Target, an asymmetrical bis(5'-nucleosyl)-tetraphosphatase from the TACK archaea: MGRIIEKSAGAIVFYMDSVDKREYLLLHYPSGHWDFPKGNIEFGEDPLQTAYREVMEETGLSRDVLILIQGFEKTIKYYFMSHGNIVYKTVIFYLMRSLSKDVKLSWEHKGYRWLSFPEAYNLATFKTAKNLLRDAEQYIRKLIKDGLLKP

Starting binder, a 68-residue minibinder: MKIEYEAFQQYRKDGTPMYELDIVEGDETTAYYLDTKDQVNEVLKLLGLPPTSNFEEGDFYLTEEALR

The binder's third strand pairs with the target strand running from Lys74 to Phe80. Its C-terminal loop lies against the target's His33, Phe80 and Phe126, while its first two strands approach the helix carrying the target's Lys127. All structures and outcomes here are computed, with each substitution's effect inferred from a predicted interface rather than measured. Each candidate alters the binder and is compared with the best design so far.

## Candidate 1

Q: Binder Asp22, in the second strand, only grazes target Lys127, Thr128 and Asn131. What does Asp22Glu do?

A: Computed binding goes down, and the complex cannot be modelled with confidence. The longer side chain may fit poorly beside the helix, but no reliable contacts show this.

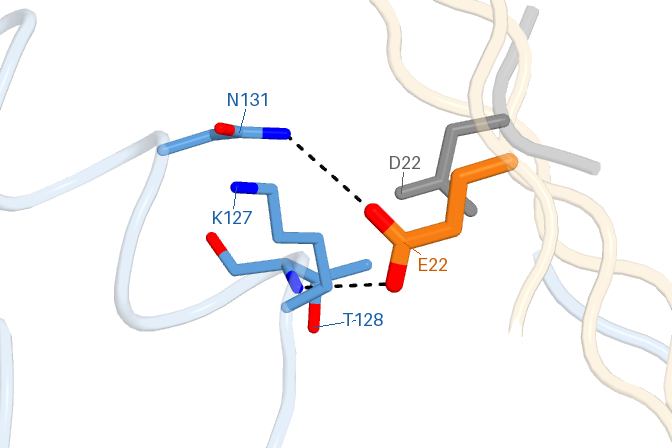
Asp22Glu near target Lys127, Thr128 and Asn131, with the old side chain gray, the new one orange and target residues blue. Dashes in these pictures mark polar contacts in a single prediction; a bond that most other predictions lack is treated as absent in the text.

## Candidate 2

Q: Binder Thr29, in the third strand, makes backbone hydrogen bonds with target Thr75 and Lys77 and rests against Ile76. How does Thr29Asp fare?

A: The prediction is about level. Asp29 hydrogen-bonds to target Asn131 instead, and strand pairing extends to target Tyr79 while contacts with Lys74 and Lys127 are lost. These changes may cancel.

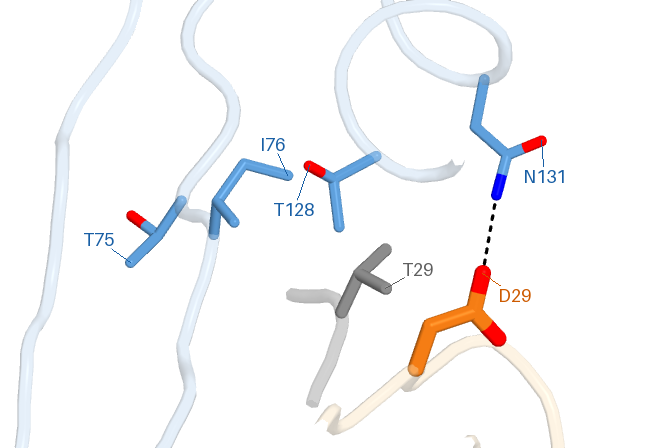
Thr29Asp with target Thr75, Ile76, Thr128 and Asn131.

## Candidate 3

Q: Binder Asp27, in a loop, forms a salt bridge with target Lys74 and a backbone hydrogen bond with Thr75. What about Asp27His?

A: It comes out behind in the prediction. The backbone bond survives but contact with Lys74 disappears, suggesting that the ring is a poor partner for this lysine.

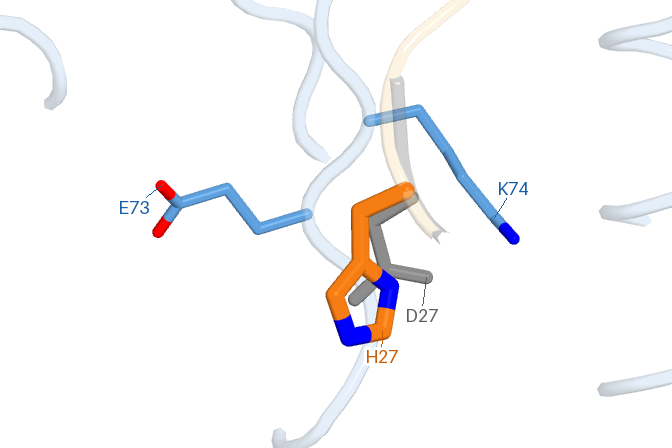
Asp27His beside target Glu73 and Lys74.

## Candidate 4

Q: What happens when Asp27Asn replaces the same partner of target Lys74?

A: Computed binding hardly moves. Asn27 stays against Lys74, with a hydrogen bond in place of the salt bridge. A small polar group seems sufficient, though new salt bridges elsewhere may compensate.

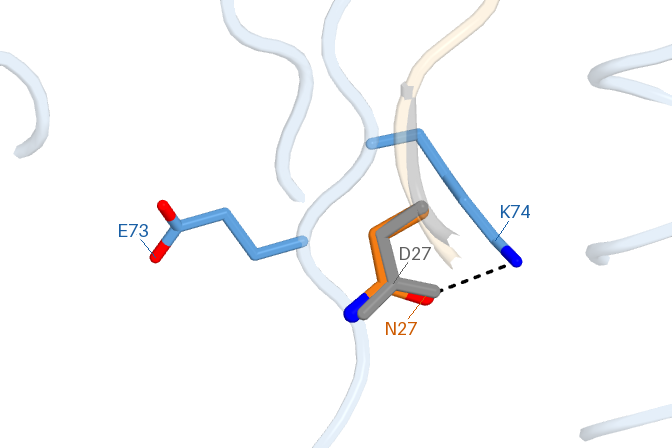
Asp27Asn beside target Glu73 and Lys74.

## Candidate 5

Q: Binder loop residues Glu57 and Gly58 just brush target Lys127. What follows from Glu57Asn + Gly58Ala?

A: The candidate is predicted to bind worse, and its placement is uncertain. Lost charge or reduced loop flexibility could matter, but the two substitutions cannot be separated.

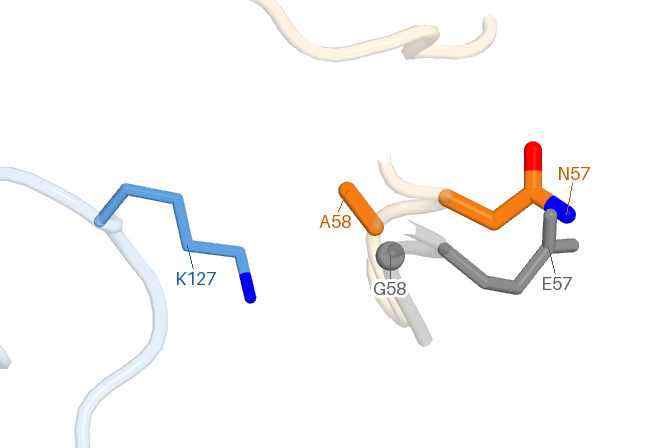
Glu57Asn + Gly58Ala near target Lys127.

## Candidate 6

Q: Binder Ala66, in the C-terminal loop, touches target His33. How does Ala66Met compare?

A: Computed binding goes up, making this the best design so far. Met66 keeps His33 and also reaches target Phe126, probably because its long, flexible side chain can cover more aromatic surface. Strand pairing also extends to target Tyr79.

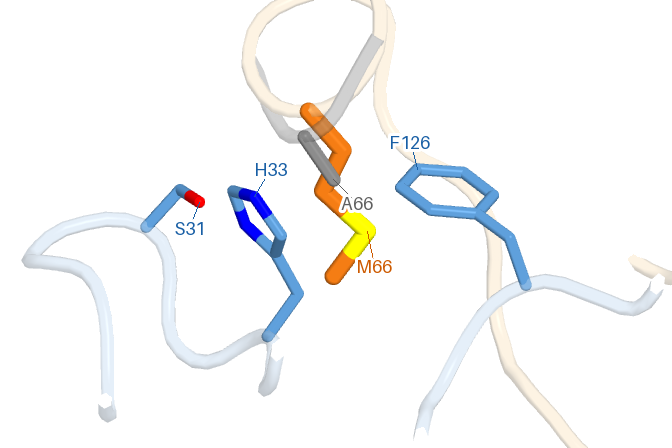
Ala66Met with target Ser31, His33 and Phe126.

## Candidate 7

Q: Binder Tyr32, in the third strand, lies against target Tyr79. What does Tyr32Phe change?

A: The prediction is essentially unchanged. Phe32 keeps the contact, so the hydroxyl appears dispensable.

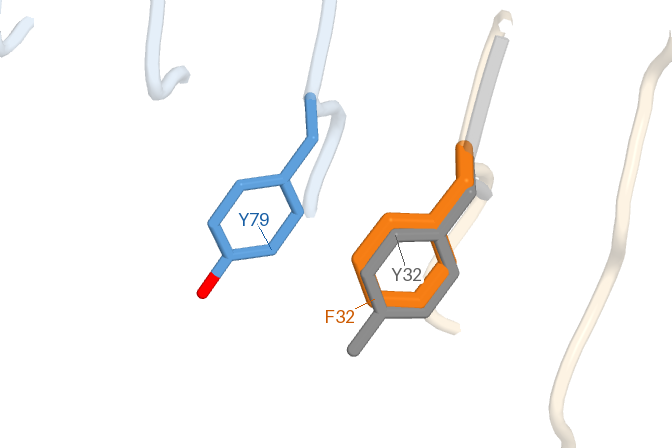
Tyr32Phe against target Tyr79.

## Candidate 8

Q: Binder Ala31 pairs through its backbone with target Lys77 and Tyr79 and touches Tyr78. What is the effect of Ala31Val?

A: It finishes about even in the prediction. Val31 makes the same contacts, suggesting that this position works mainly through its backbone.

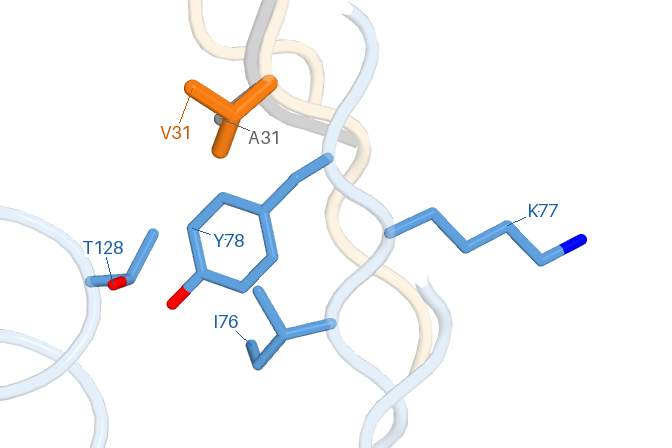
Ala31Val with target Ile76, Lys77, Tyr78 and Thr128.

## Candidate 9

Q: Binder Phe8, in the first strand, leans on target Lys127. How does Phe8Gln do?

A: It is predicted to bind better and is carried forward alongside Met66. Gln8 still meets Lys127, and binder Leu67 regains a backbone hydrogen bond to target Tyr78. A polar side chain may suit the charged lysine better, though the contacts do not settle this.

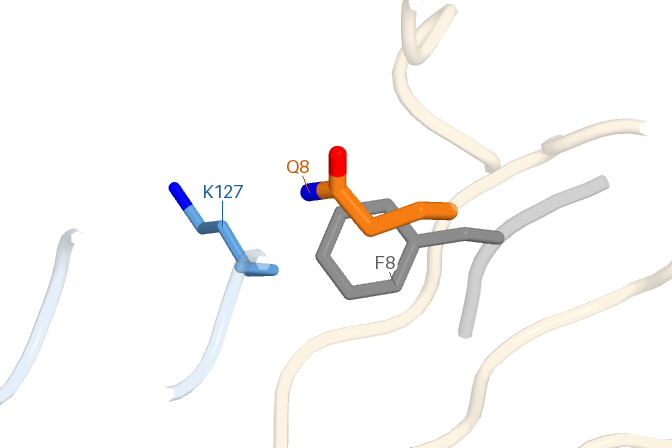
Phe8Gln against target Lys127.

## Candidate 10

Q: With Gln8 and Met66 in place, binder Asp27 still forms its salt bridge with target Lys74. What does Asp27Asn do now?

A: Computed binding stays about the same. Asn27 again hydrogen-bonds to Lys74 and keeps its backbone bond with target Thr75, so the charge looks optional.

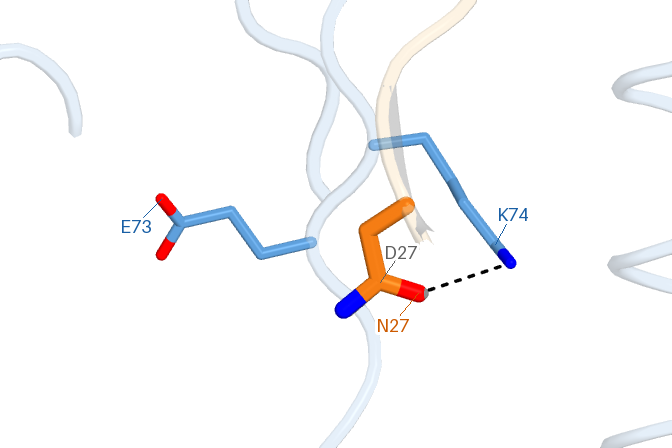
Asp27Asn with target Glu73 and Lys74.

## Candidate 11

Q: Binder Asp27 pairs with target Lys74, and binder Thr30, in the third strand, rests against target Lys77. What comes of Asp27Asn + Thr30Asp?

A: Computed binding goes down sharply. Asn27 behaves as before, while Asp30 scarcely reaches Lys77 and binder Glu28 loses target Thr75. Since Asp27Asn alone makes little difference, suspicion falls on Thr30Asp.

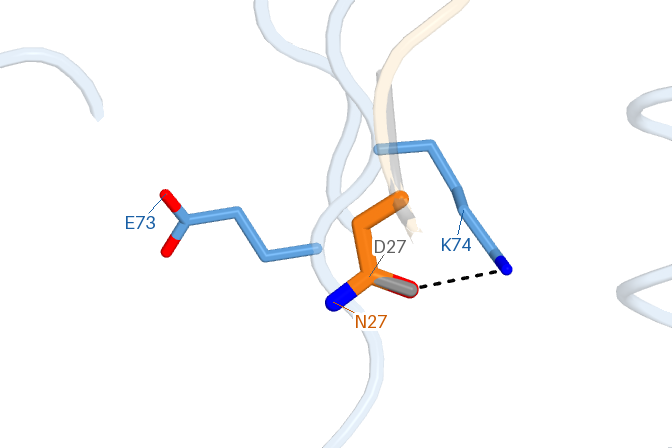
Asp27Asn, from Asp27Asn + Thr30Asp, beside target Glu73 and Lys74.

## Candidate 12

Q: Binder Asp22 sits at the edge of target Lys127 and Thr128. How does Asp22Asn turn out?

A: The candidate falls behind in the prediction. Asn22 makes the same faint contacts, which leaves the loss unexplained. Since glutamate also fares worse, aspartate's length and charge may both matter.

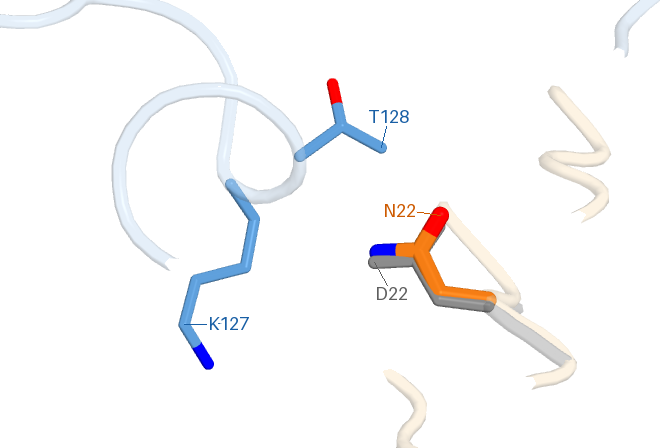
Asp22Asn near target Lys127 and Thr128.

## Candidate 13

Q: What does Thr30Asp do alone, replacing the threonine that rests against target Lys77?

A: It is predicted to bind far worse. Asp30 hardly meets Lys77 despite their opposite charges, and binder Asp27 and Glu28 lose their hold on target Thr75. Threonine's branched side chain favors strands and aspartate does not, so the paired edge probably becomes distorted.

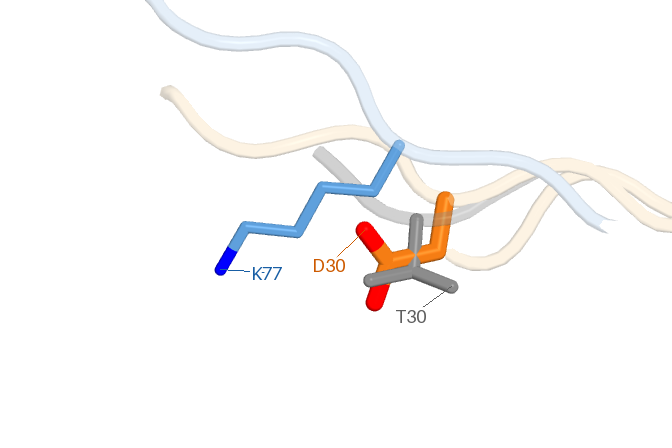
Thr30Asp beside target Lys77.

## Candidate 14

Q: Binder Tyr33, in the third strand, contacts target Tyr78, and binder Phe60, in a loop, covers target Thr125 and Phe126. What about Tyr33Phe + Phe60Asn?

A: Computed binding goes down. Phe33 keeps Tyr78 and adds target Phe80 and a backbone bond with Tyr79. Asn60 hydrogen-bonds to the Thr125 backbone but leaves Phe126. That lost aromatic contact is a plausible cause, though neither substitution is isolated.

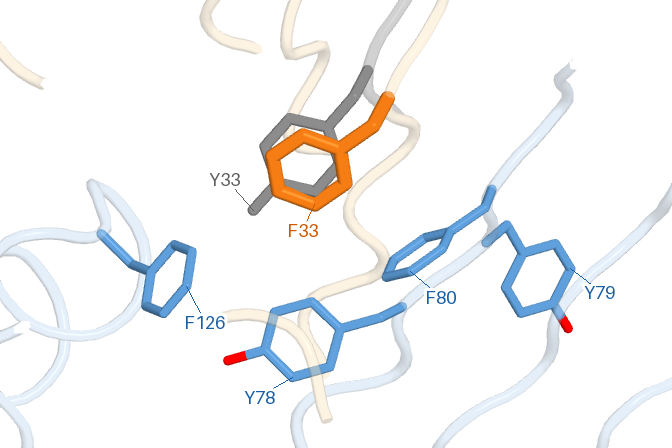
Tyr33Phe, from Tyr33Phe + Phe60Asn, with target Tyr78, Tyr79, Phe80 and Phe126.

## Candidate 15

Q: Binder Asp22 skims target Lys127 and Thr128, while binder Phe60 lies on target Thr125 and Phe126. How does Asp22Asn + Phe60Asn compare?

A: This pair is predicted to bind worse. Asn22 remains peripheral, and Asn60 again trades Phe126 for a hydrogen bond to Thr125. Asp22Asn is unfavorable alone, so the share owed to Phe60Asn is unclear.

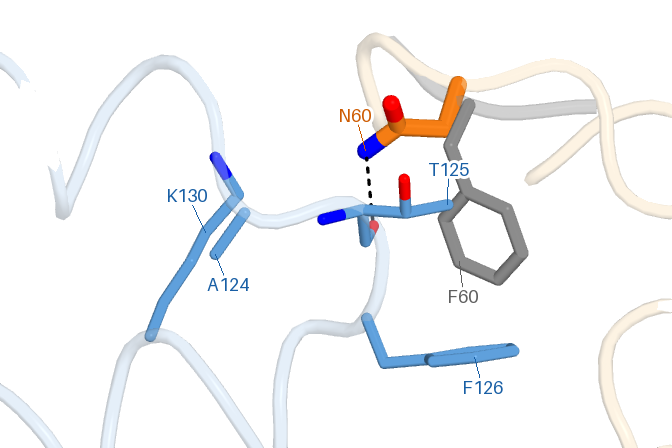
Phe60Asn, from Asp22Asn + Phe60Asn, with target Ala124, Thr125, Phe126 and Lys130.

## Candidate 16

Q: Binder Leu62 lightly touches target Phe126, and the binder's terminal Arg68 lies against target Phe80 and hydrogen-bonds to Ser82 and Lys89. What does Leu62Ala + Arg68Leu do?

A: It comes out behind in the prediction. Ala62 has no stable contact with the target. Leu68 keeps Phe80 and its backbone bond to Lys89 but loses Ser82. Either loss could contribute.

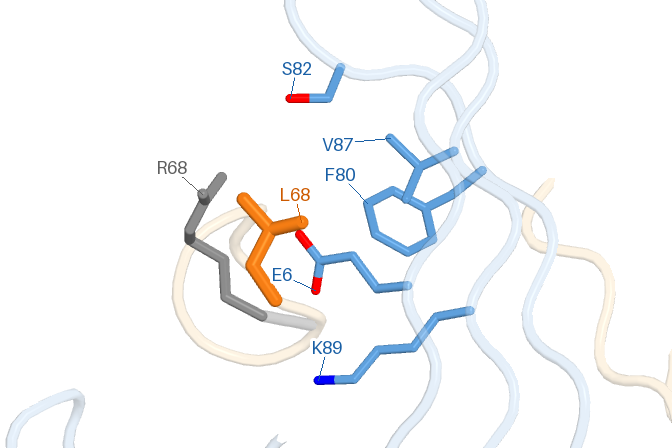
Arg68Leu, from Leu62Ala + Arg68Leu, with target Glu6, Phe80, Ser82 and Lys89.

## Candidate 17

Q: Binder Asp27 pairs with target Lys74, and binder Gly58 has no lasting contact with the target. What is the result of Asp27Asn + Gly58Met?

A: Computed binding goes up, and both substitutions join the best design so far. Asn27 hydrogen-bonds to Lys74, Met58 lies against target Lys127 and Lys130, and binder Glu56 gains a salt bridge with Lys127. Asp27Asn alone is neutral, so methionine probably supplies the gain, perhaps by covering the lysines' hydrocarbon stems.

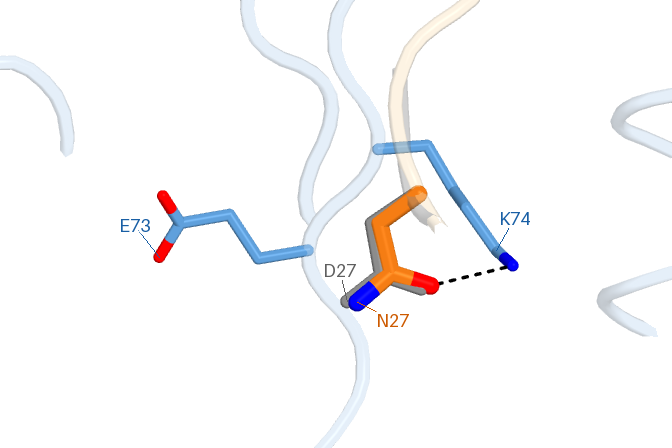
Asp27Asn, from Asp27Asn + Gly58Met, beside target Glu73 and Lys74.

## Candidate 18

Q: Binder Glu64, in the C-terminal loop, touches target Phe80 and hydrogen-bonds to Ser82. How does Glu64Pro fare?

A: It lands far behind in the prediction. Pro64 makes no stable contact, binder Phe60 loses target Phe126, and binder Glu65 loses target Ser31. Proline's rigid backbone probably reshapes the loop beyond this one position.

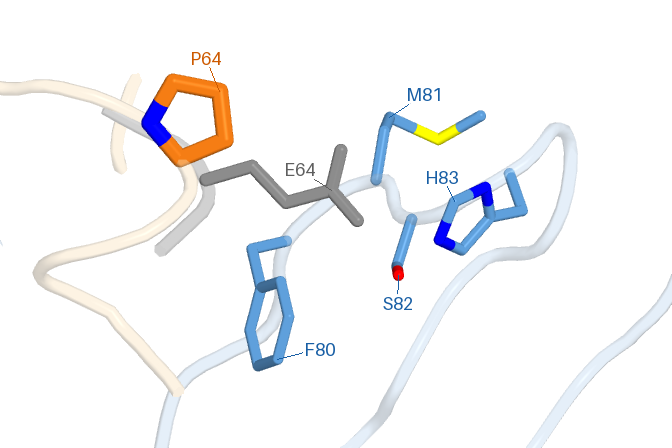
Glu64Pro with target Phe80, Met81, Ser82 and His83.

## Candidate 19

Q: Binder Leu62 now sits against target Phe126. What does Leu62Phe do?

A: The candidate is predicted to bind better and is kept. Phe62 holds the contact, and binder Tyr33 also reaches Phe126, suggesting a fuller aromatic cluster. Binder Glu64 loses target Phe80 and Ser82, so those contacts appear dispensable.

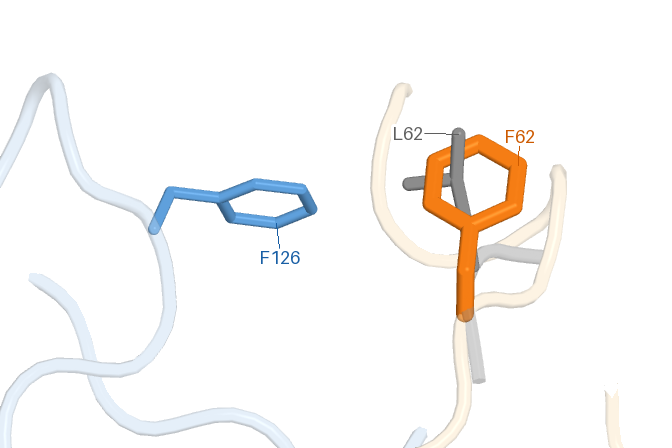
Leu62Phe against target Phe126.

## The resulting design

The best design overall carries Phe8Gln + Asp27Asn + Gly58Met + Leu62Phe + Ala66Met. It is predicted to bind far better than the starting binder, with a confidently modelled interface.

Final binder: MKIEYEAQQQYRKDGTPMYELDIVEGNETTAYYLDTKDQVNEVLKLLGLPPTSNFEEMDFYFTEEMLR

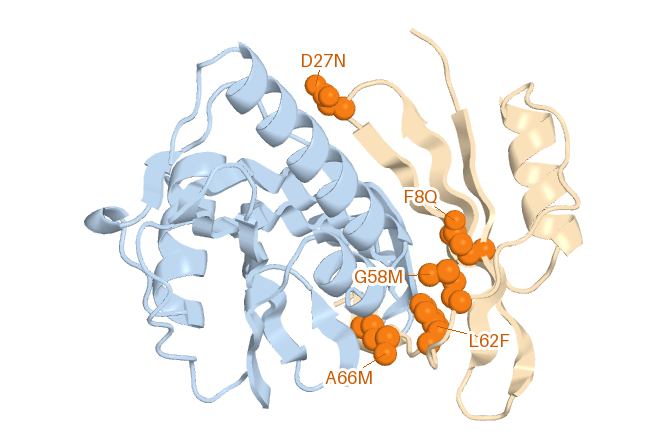
The final complex, with the target pale blue, the binder pale orange and side chains that differ from the start as orange spheres.

## What this target wants

The predictions favor a binder strand paired with the target's Thr75 to Lys77, through the backbone of binder positions 27, 29 and 31. Along it, they favor aspartate or asparagine at 27 and threonine at 30, and accept alanine or valine at 31 and tyrosine or phenylalanine at 32.

They also favor large nonpolar side chains around target Phe126, supplied by binder Tyr33, Phe60, Phe62, Met66 and Leu67. At target Lys127, the preferred design combines binder Gln8 and Met58 with salt bridges from binder Glu6 and Glu56.

The binder substitutions to avoid, by these predictions, are above all aspartate at 30 and proline at 64, followed by histidine at 27 and glutamate or asparagine at 22. Smaller side chains at 60 and 62 also look unfavorable, though they are tested only alongside other substitutions.